# Minibinder mutants against Sigma factor-binding protein Crl

The target is Sigma factor-binding protein Crl, from Enterobacterales.

Target sequence: MGLKSRLIKRFASLGPYLREDQCGDNRFFFDCLAVCVSIKPAPETREFWGWWLELDAQEQTLFYSYRFGLFDKAGNWLDEPIKEPEVQTKVRTTQQDFHIRLKNLVQELEPPFSLSERP

Starting binder: PSEKTQLIVYKLYVYAKMGFSQEQKEEIAEKIKKKVDKNELIAALKDALKRYNDSEETKAFIRDIIELLKQ

All structures and binding outcomes here are computed predictions, not measurements.

## Val14Leu and Met18Trp

This mutant enlarges the binder's Val14, in helix 1, and Met18, in the following loop. The starting binder has no reliable placement on Crl, so its contacts are unknown. With Val14Leu and Met18Trp, it is predicted to bind more loosely. The mutant cannot be placed either, and neither mutation can be blamed alone. The start remains the running best.

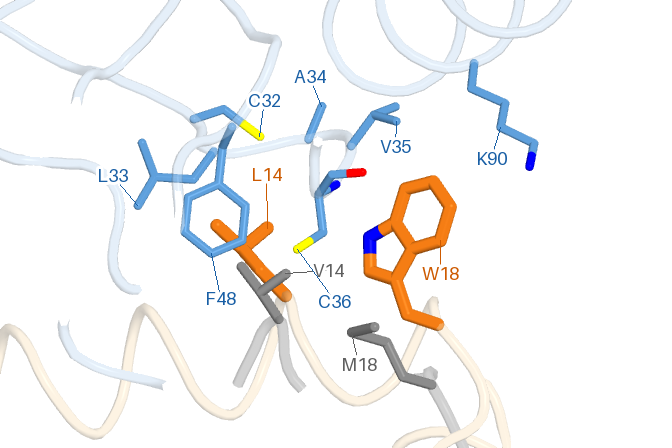
Val14Leu and Met18Trp near target Leu33, Cys36 and Phe48, with old side chains gray, new ones orange and target residues blue. Throughout, dashed lines are the polar contacts of just the one model drawn; a bond that most other predictions lack is treated as absent in the text.

## Tyr10Val and Lys11Trp

In binder helix 1, Tyr10 loses its ring and Lys11 trades its charge for aromatic bulk; neither has known partners. Set against the running best, this variant is a weaker predicted binder. Its position on the target stays uncertain, so no contacts explain the loss.

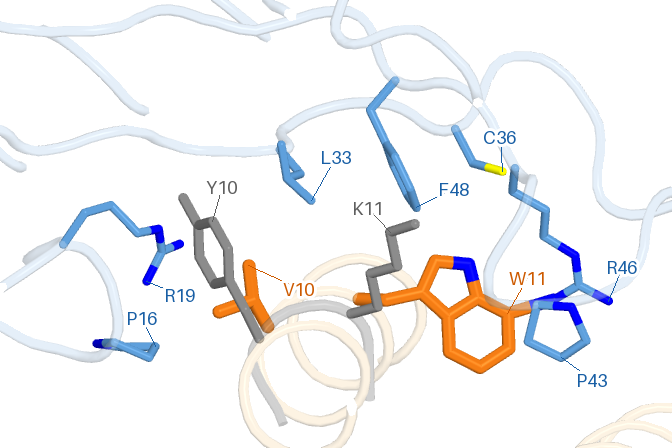
Tyr10Val and Lys11Trp with target Pro16, Leu33 and Phe48.

## Glu3Gly

Glu3Gly removes an acidic side chain, with no assignable contacts, from the beginning of binder helix 1. It has essentially no effect on predicted binding. The modelled complex is still unresolved, and Glu3 stays.

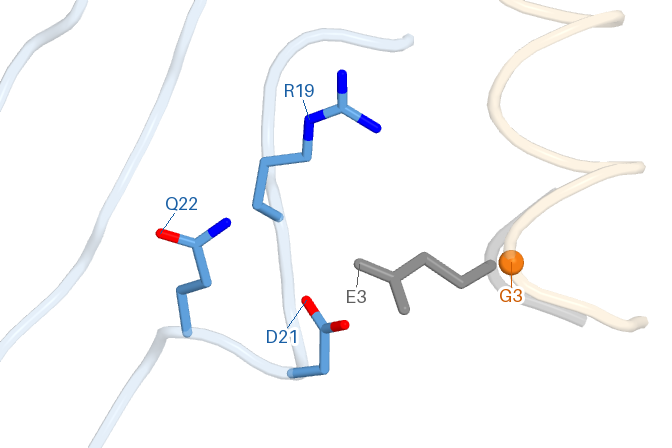
Glu3Gly with target Arg19, Asp21 and Gln22.

## Tyr15Thr

The binder's Tyr15, whose partners are likewise unknown, becomes a small threonine in helix 1. Tyr15Thr behaves as a compromised binder in the prediction. Lost aromatic surface or threonine's poor fit to helices could matter, but there is no dependable pose to check.

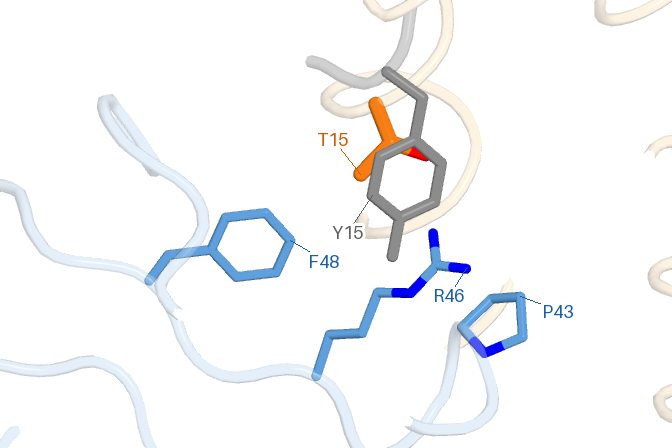
Tyr15Thr with target Pro43, Arg46 and Phe48.

## Phe20His and Arg51Lys

The binder's loop residue Phe20 becomes more polar, while Arg51 in helix 3 keeps its charge as lysine. Neither has established contacts. Predicted engagement of the target wanes. The mutant finds no definite placement, leaving the cause open, and the starting design is retained.

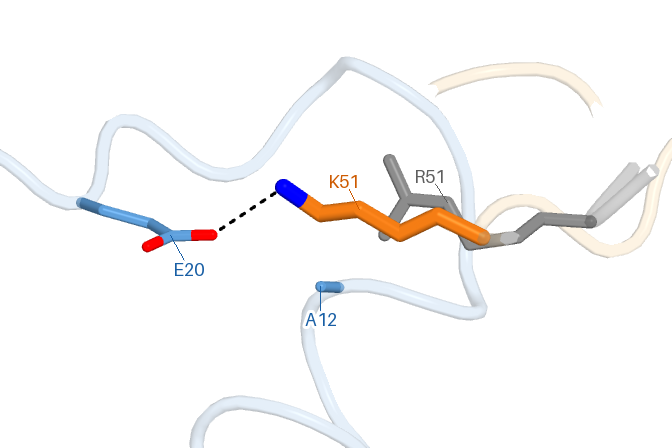
Arg51Lys with target Ala12 and Glu20.

## Tyr10Lys and Lys35Leu

On the still unplaced binder, Tyr10Lys adds a positive charge to helix 1 and Lys35Leu removes one from helix 2. This mutant is predicted to bind far more tightly, and becomes the running best with both mutations.

The complex now has a well-defined pose. Binder Lys10 forms a salt bridge with target Asp31, hydrogen-bonds to the backbone of target Pro16, Tyr17 and Asp31, and lies against Pro16 and Leu33. Binder Leu35 only grazes target Glu44. Lys10 is the likelier contributor, since its ammonium group suits a site of carbonyls and an acid, though this pair does not separate the two.

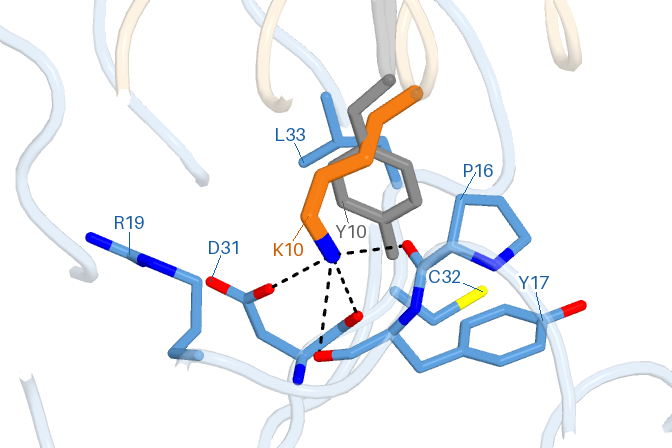
Tyr10Lys with target Pro16, Tyr17, Asp31 and Leu33.

## Ile28Ser

Ile28, in binder helix 2, just brushes target Pro43 and Arg46. The Ile28Ser variant, set against the running best, is an equivalent predicted binder. Serine makes no lasting target contact, suggesting that this position adds little to the interface. Ile28 is kept.

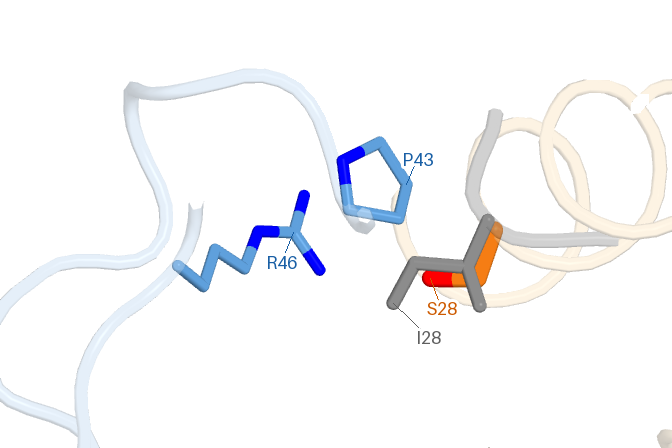
Ile28Ser with target Pro43 and Arg46.

## Lys31Ala

The binder's Lys31, in helix 2, rests against target Pro43. Lys31Ala improves predicted binding and is carried forward. Alanine still meets Pro43, and binder Glu27 gains a salt bridge with target Arg46. Removing a long, positive side chain near that arginine may ease repulsion or crowding.

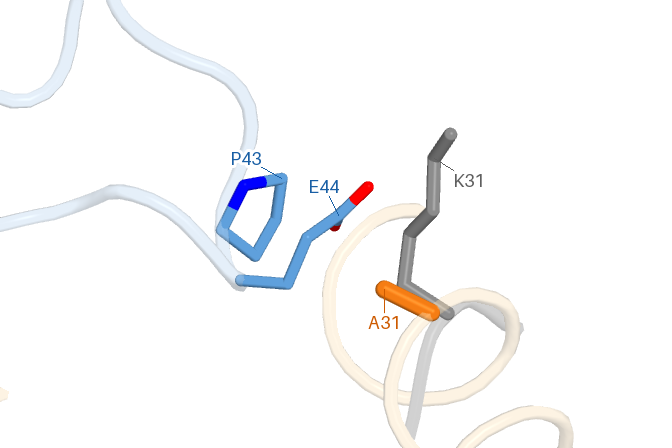
Lys31Ala with target Pro43 and Glu44.

## Ala31Val

The binder's new Ala31, touching target Pro43, grows into valine. In the model, Ala31Val behaves as a binder equivalent to the running best. Valine reaches target Glu44 as well as Pro43, while the bridge from binder Glu27 to target Arg46 disappears. These changes may cancel, or being rid of lysine may matter more than the bridge. Ala31 stays.

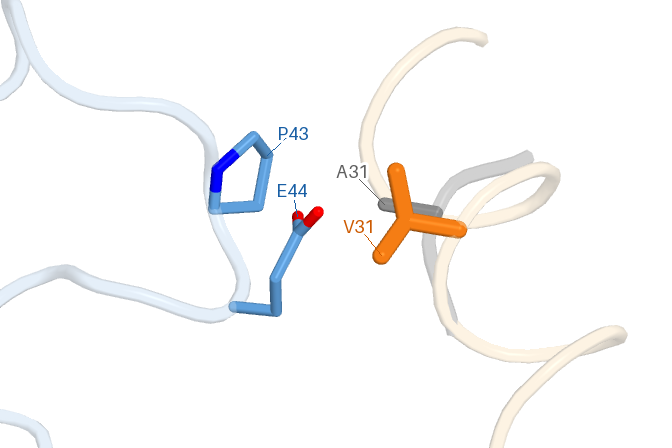
Ala31Val with target Pro43 and Glu44.

## Tyr52Ile

Tyr52, in a binder loop, covers target Ser13, Gly15 and Pro16 and hydrogen-bonds to the Gly15 backbone. With Tyr52Ile, predicted engagement persists about unchanged.

Isoleucine keeps contact with Gly15 and Pro16, and binder Arg51 gains a hydrogen bond to the target Ala12 backbone. Binder Glu27 lets go of target Pro43 and Arg46. Hydrophobic cover may suffice here, perhaps helped by the new bond. The mutation is not adopted.

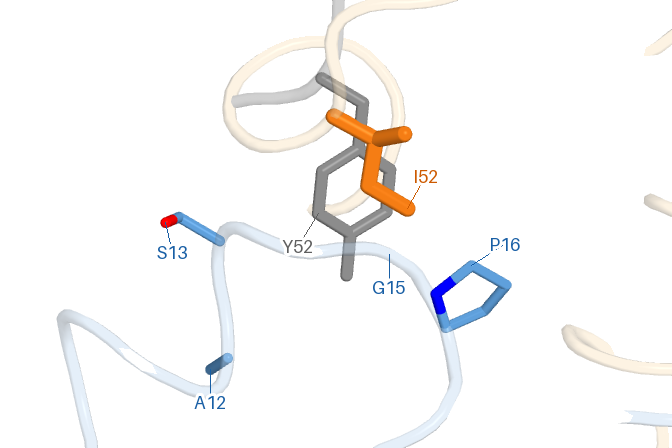
Tyr52Ile with target Ala12, Ser13, Gly15 and Pro16.

## Tyr13Arg

Tyr13, in binder helix 1, leans on target Pro16. Tyr13Arg greatly weakens predicted binding, and the binder can no longer be placed reliably. Aromatic rings pair well with proline, and a flexible, charged arginine probably cannot replace that surface.

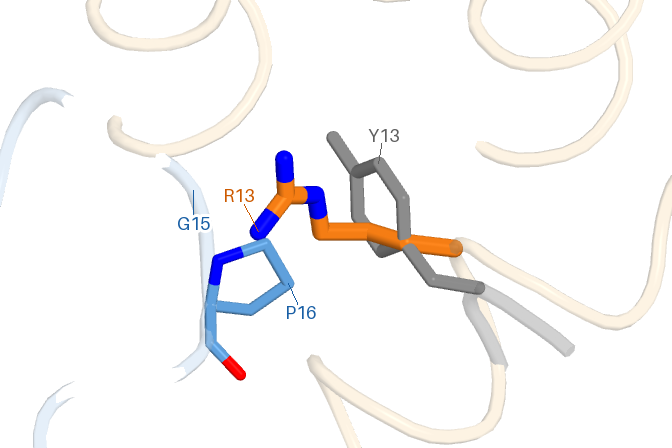
Tyr13Arg, laid onto the earlier design's pose, with target Gly15 and Pro16.

## Glu27Ile and Leu35Lys

In binder helix 2, Glu27 touches target Pro43 and pairs with Arg46, while Leu35 now sits against target Glu44. With Glu27Ile and Leu35Lys, the binder is predicted to hold the target more loosely.

Ile27 and Lys35 keep the Pro43 and Glu44 contacts, but the salt bridge is gone. Binder Tyr15 gains a hydrogen bond to the target Pro43 backbone, and binder Ile28 settles against that proline. Losing the acid near Arg46 may contribute, although the two effects are not separated. Both mutations are dropped.

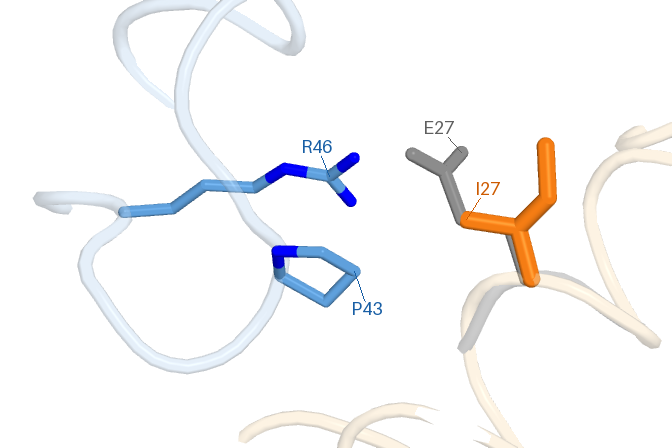
Glu27Ile with target Pro43 and Arg46.

## Leu7Tyr and Tyr15Gln

In binder helix 1, Leu7 contacts target Phe71, and Tyr15 lies against target Arg46 and Phe48. Compared with the running best, the variant carrying Leu7Tyr and Tyr15Gln is a far weaker predicted binder.

The pose shifts: Tyr7 meets target Phe48, and Gln15 has no consistent partner. Binder Val14 gains contact with target Ala34, but binder Lys10 loses its hydrogen bonds to the target backbone. Added bulk at position 7, the missing ring at 15, or both may pull the helix out of register.

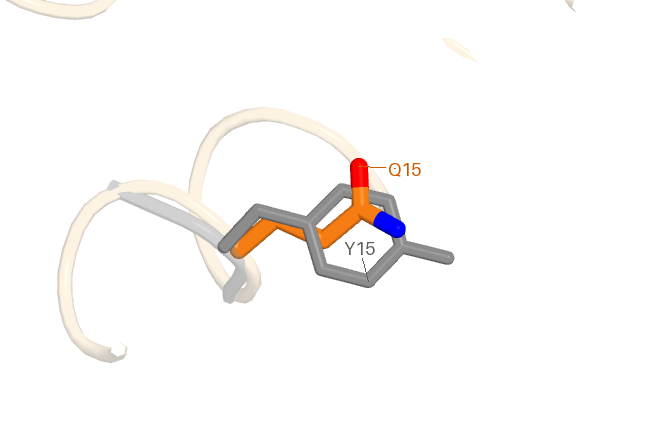
Tyr15Gln, with the old binder laid onto the new pose and no target residue close enough to draw.

## Leu7Ile

The binder's Leu7, against target Phe71, becomes a residue of the same size that branches nearer the backbone. Leu7Ile behaves as an improved binder in the prediction and joins the running best.

Ile7 touches both Arg19 and Phe71 of the target. Binder Glu3 gains a hydrogen bond to target Gln22, and binder Gln6 gains one to the target Glu20 backbone. Binder Lys10 moves its packing from target Pro16 to Arg19. Isoleucine's shape probably fits better, though no single new contact clearly accounts for the gain.

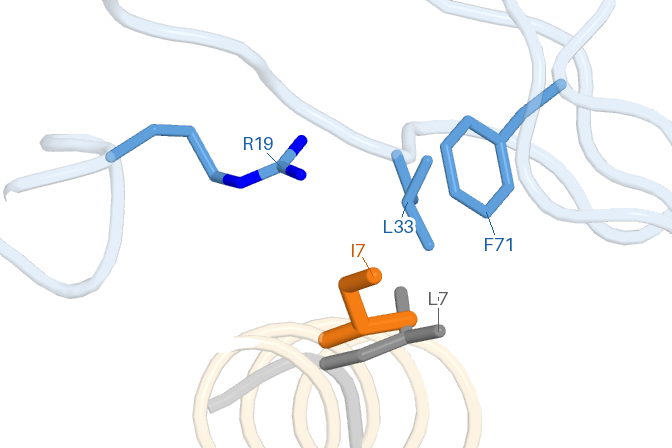
Leu7Ile with target Arg19, Leu33 and Phe71.

## Lys10Tyr

Binder Lys10 bonds to the backbone of target Pro16, Tyr17 and Asp31, pairs with the Asp31 acid, and runs alongside Arg19 and Leu33. Lys10Tyr restores the starting residue. Predicted engagement falls sharply, and the defined pose is lost. Because binder Leu35 remains, this mutant isolates the importance of Lys10. A neutral, rigid ring presumably cannot satisfy that cluster of oxygens.

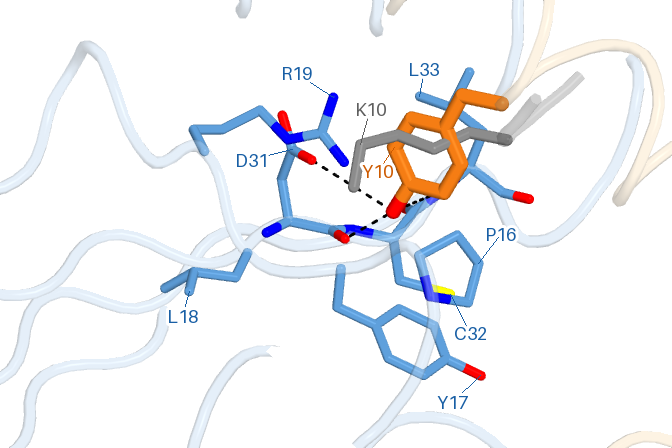
Lys10Tyr with target Pro16, Tyr17, Arg19 and Asp31.

## Glu3Ile

Binder Glu3 forms a salt bridge with target Arg19 and a hydrogen bond with Gln22, but also lies against the like-charged target Asp21. With Glu3Ile, the binder is predicted to bind much like the running best.

Isoleucine keeps only the Asp21 contact. Binder Gln6 loses its hydrogen bond, and binder Ile7 and Lys10 part from target Arg19. Relief of charge repulsion may offset these losses, or these contacts may be worth little. Glu3 is retained.

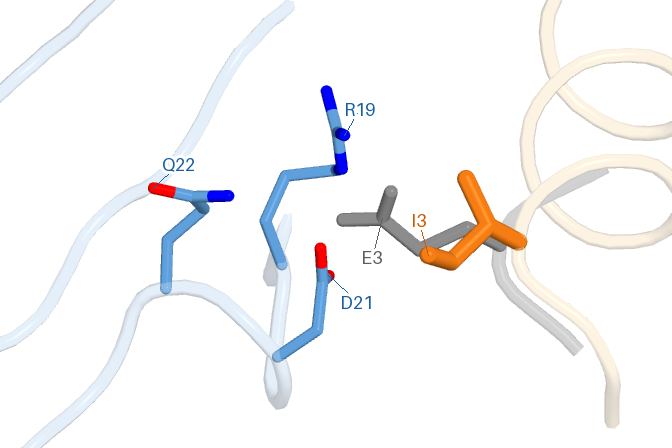
Glu3Ile with target Arg19, Asp21 and Gln22.

## Lys11Arg

Lys11, in binder helix 1, lies along target Phe48. The Lys11Arg variant, set against the running best, is a weaker predicted binder.

Arginine still meets Phe48, and binder Lys10 regains packing with target Pro16. However, binder Gln6, Val14 and Glu27 lose their respective links to target Glu20, Ala34 and Arg46. With charge unchanged, the bulkier guanidinium group may be disturbing how the binder sits.

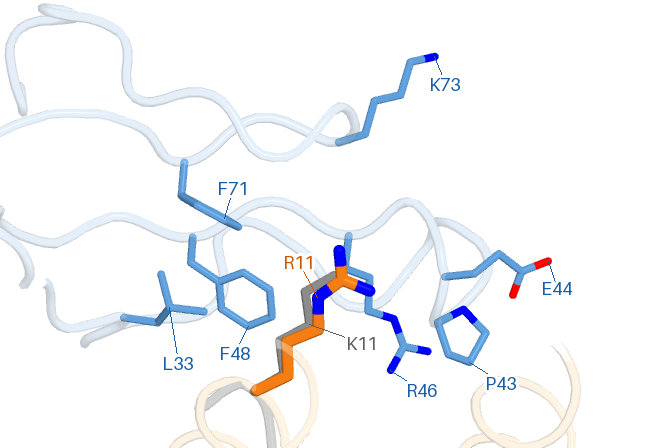
Lys11Arg with target Arg46, Phe48 and Phe71.

## Lys11Leu and Tyr52Arg

Binder Lys11 touches target Phe48, while binder Tyr52 covers target Ser13, Gly15 and Pro16 and bonds to the Ala12 and Gly15 backbone. Together, Lys11Leu and Tyr52Arg greatly weaken predicted binding. No trustworthy pose remains from which to read contacts. Arginine may cover the Pro16 patch less well than tyrosine or isoleucine, but Leu11 could equally be responsible.

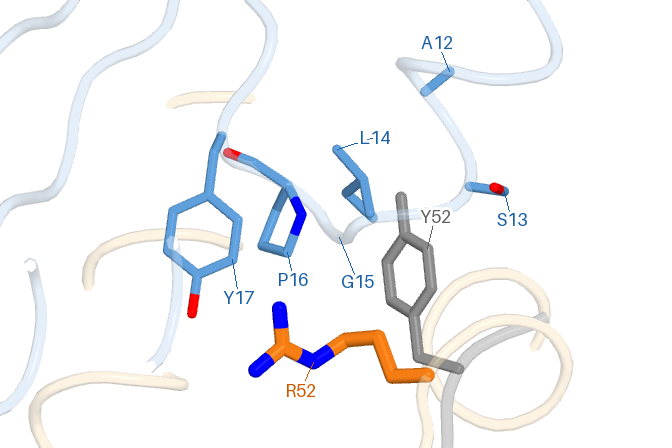
Tyr52Arg with target Ala12, Ser13, Gly15 and Pro16.

## The overall best and what Crl favors

The best design in the series carries Leu7Ile, Tyr10Lys, Lys31Ala and Lys35Leu. It is predicted to bind far better than the start, with a confidently modelled interface.

Final binder: PSEKTQIIVKKLYVYAKMGFSQEQKEEIAEAIKKLVDKNELIAALKDALKRYNDSEETKAFIRDIIELLKQ

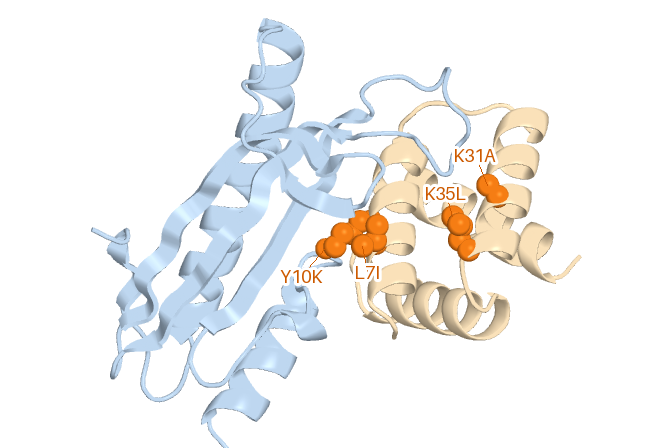
The whole final complex, with the target pale blue, the binder pale orange and side chains that differ from the start as orange spheres.

The predictions favor an interface carried by binder helix 1, above all by lysine at position 10, which reaches target Asp31 and the nearby backbone. They also favor isoleucine at 7 against target Arg19 and Phe71, tyrosine at 13 on target Pro16, and lysine over arginine at 11 beside target Phe48. Binder Tyr15 meets target Arg46 and Phe48, while binder Val14, Met18 and Phe20 cover target Leu33 to Cys36 and Ile39. These appear worth keeping, although most of the evidence for them comes from paired mutations.

At the edges, the models prefer a small, uncharged residue at binder position 31 against target Pro43, and accept tyrosine or isoleucine at 52. An acid at 27 may help near target Arg46, while positions 3 and 28 tolerate the substitutions tried. The predictions argue most strongly against tyrosine at 10, arginine at 13, and the combinations Leu7Tyr with Tyr15Gln and Lys11Leu with Tyr52Arg.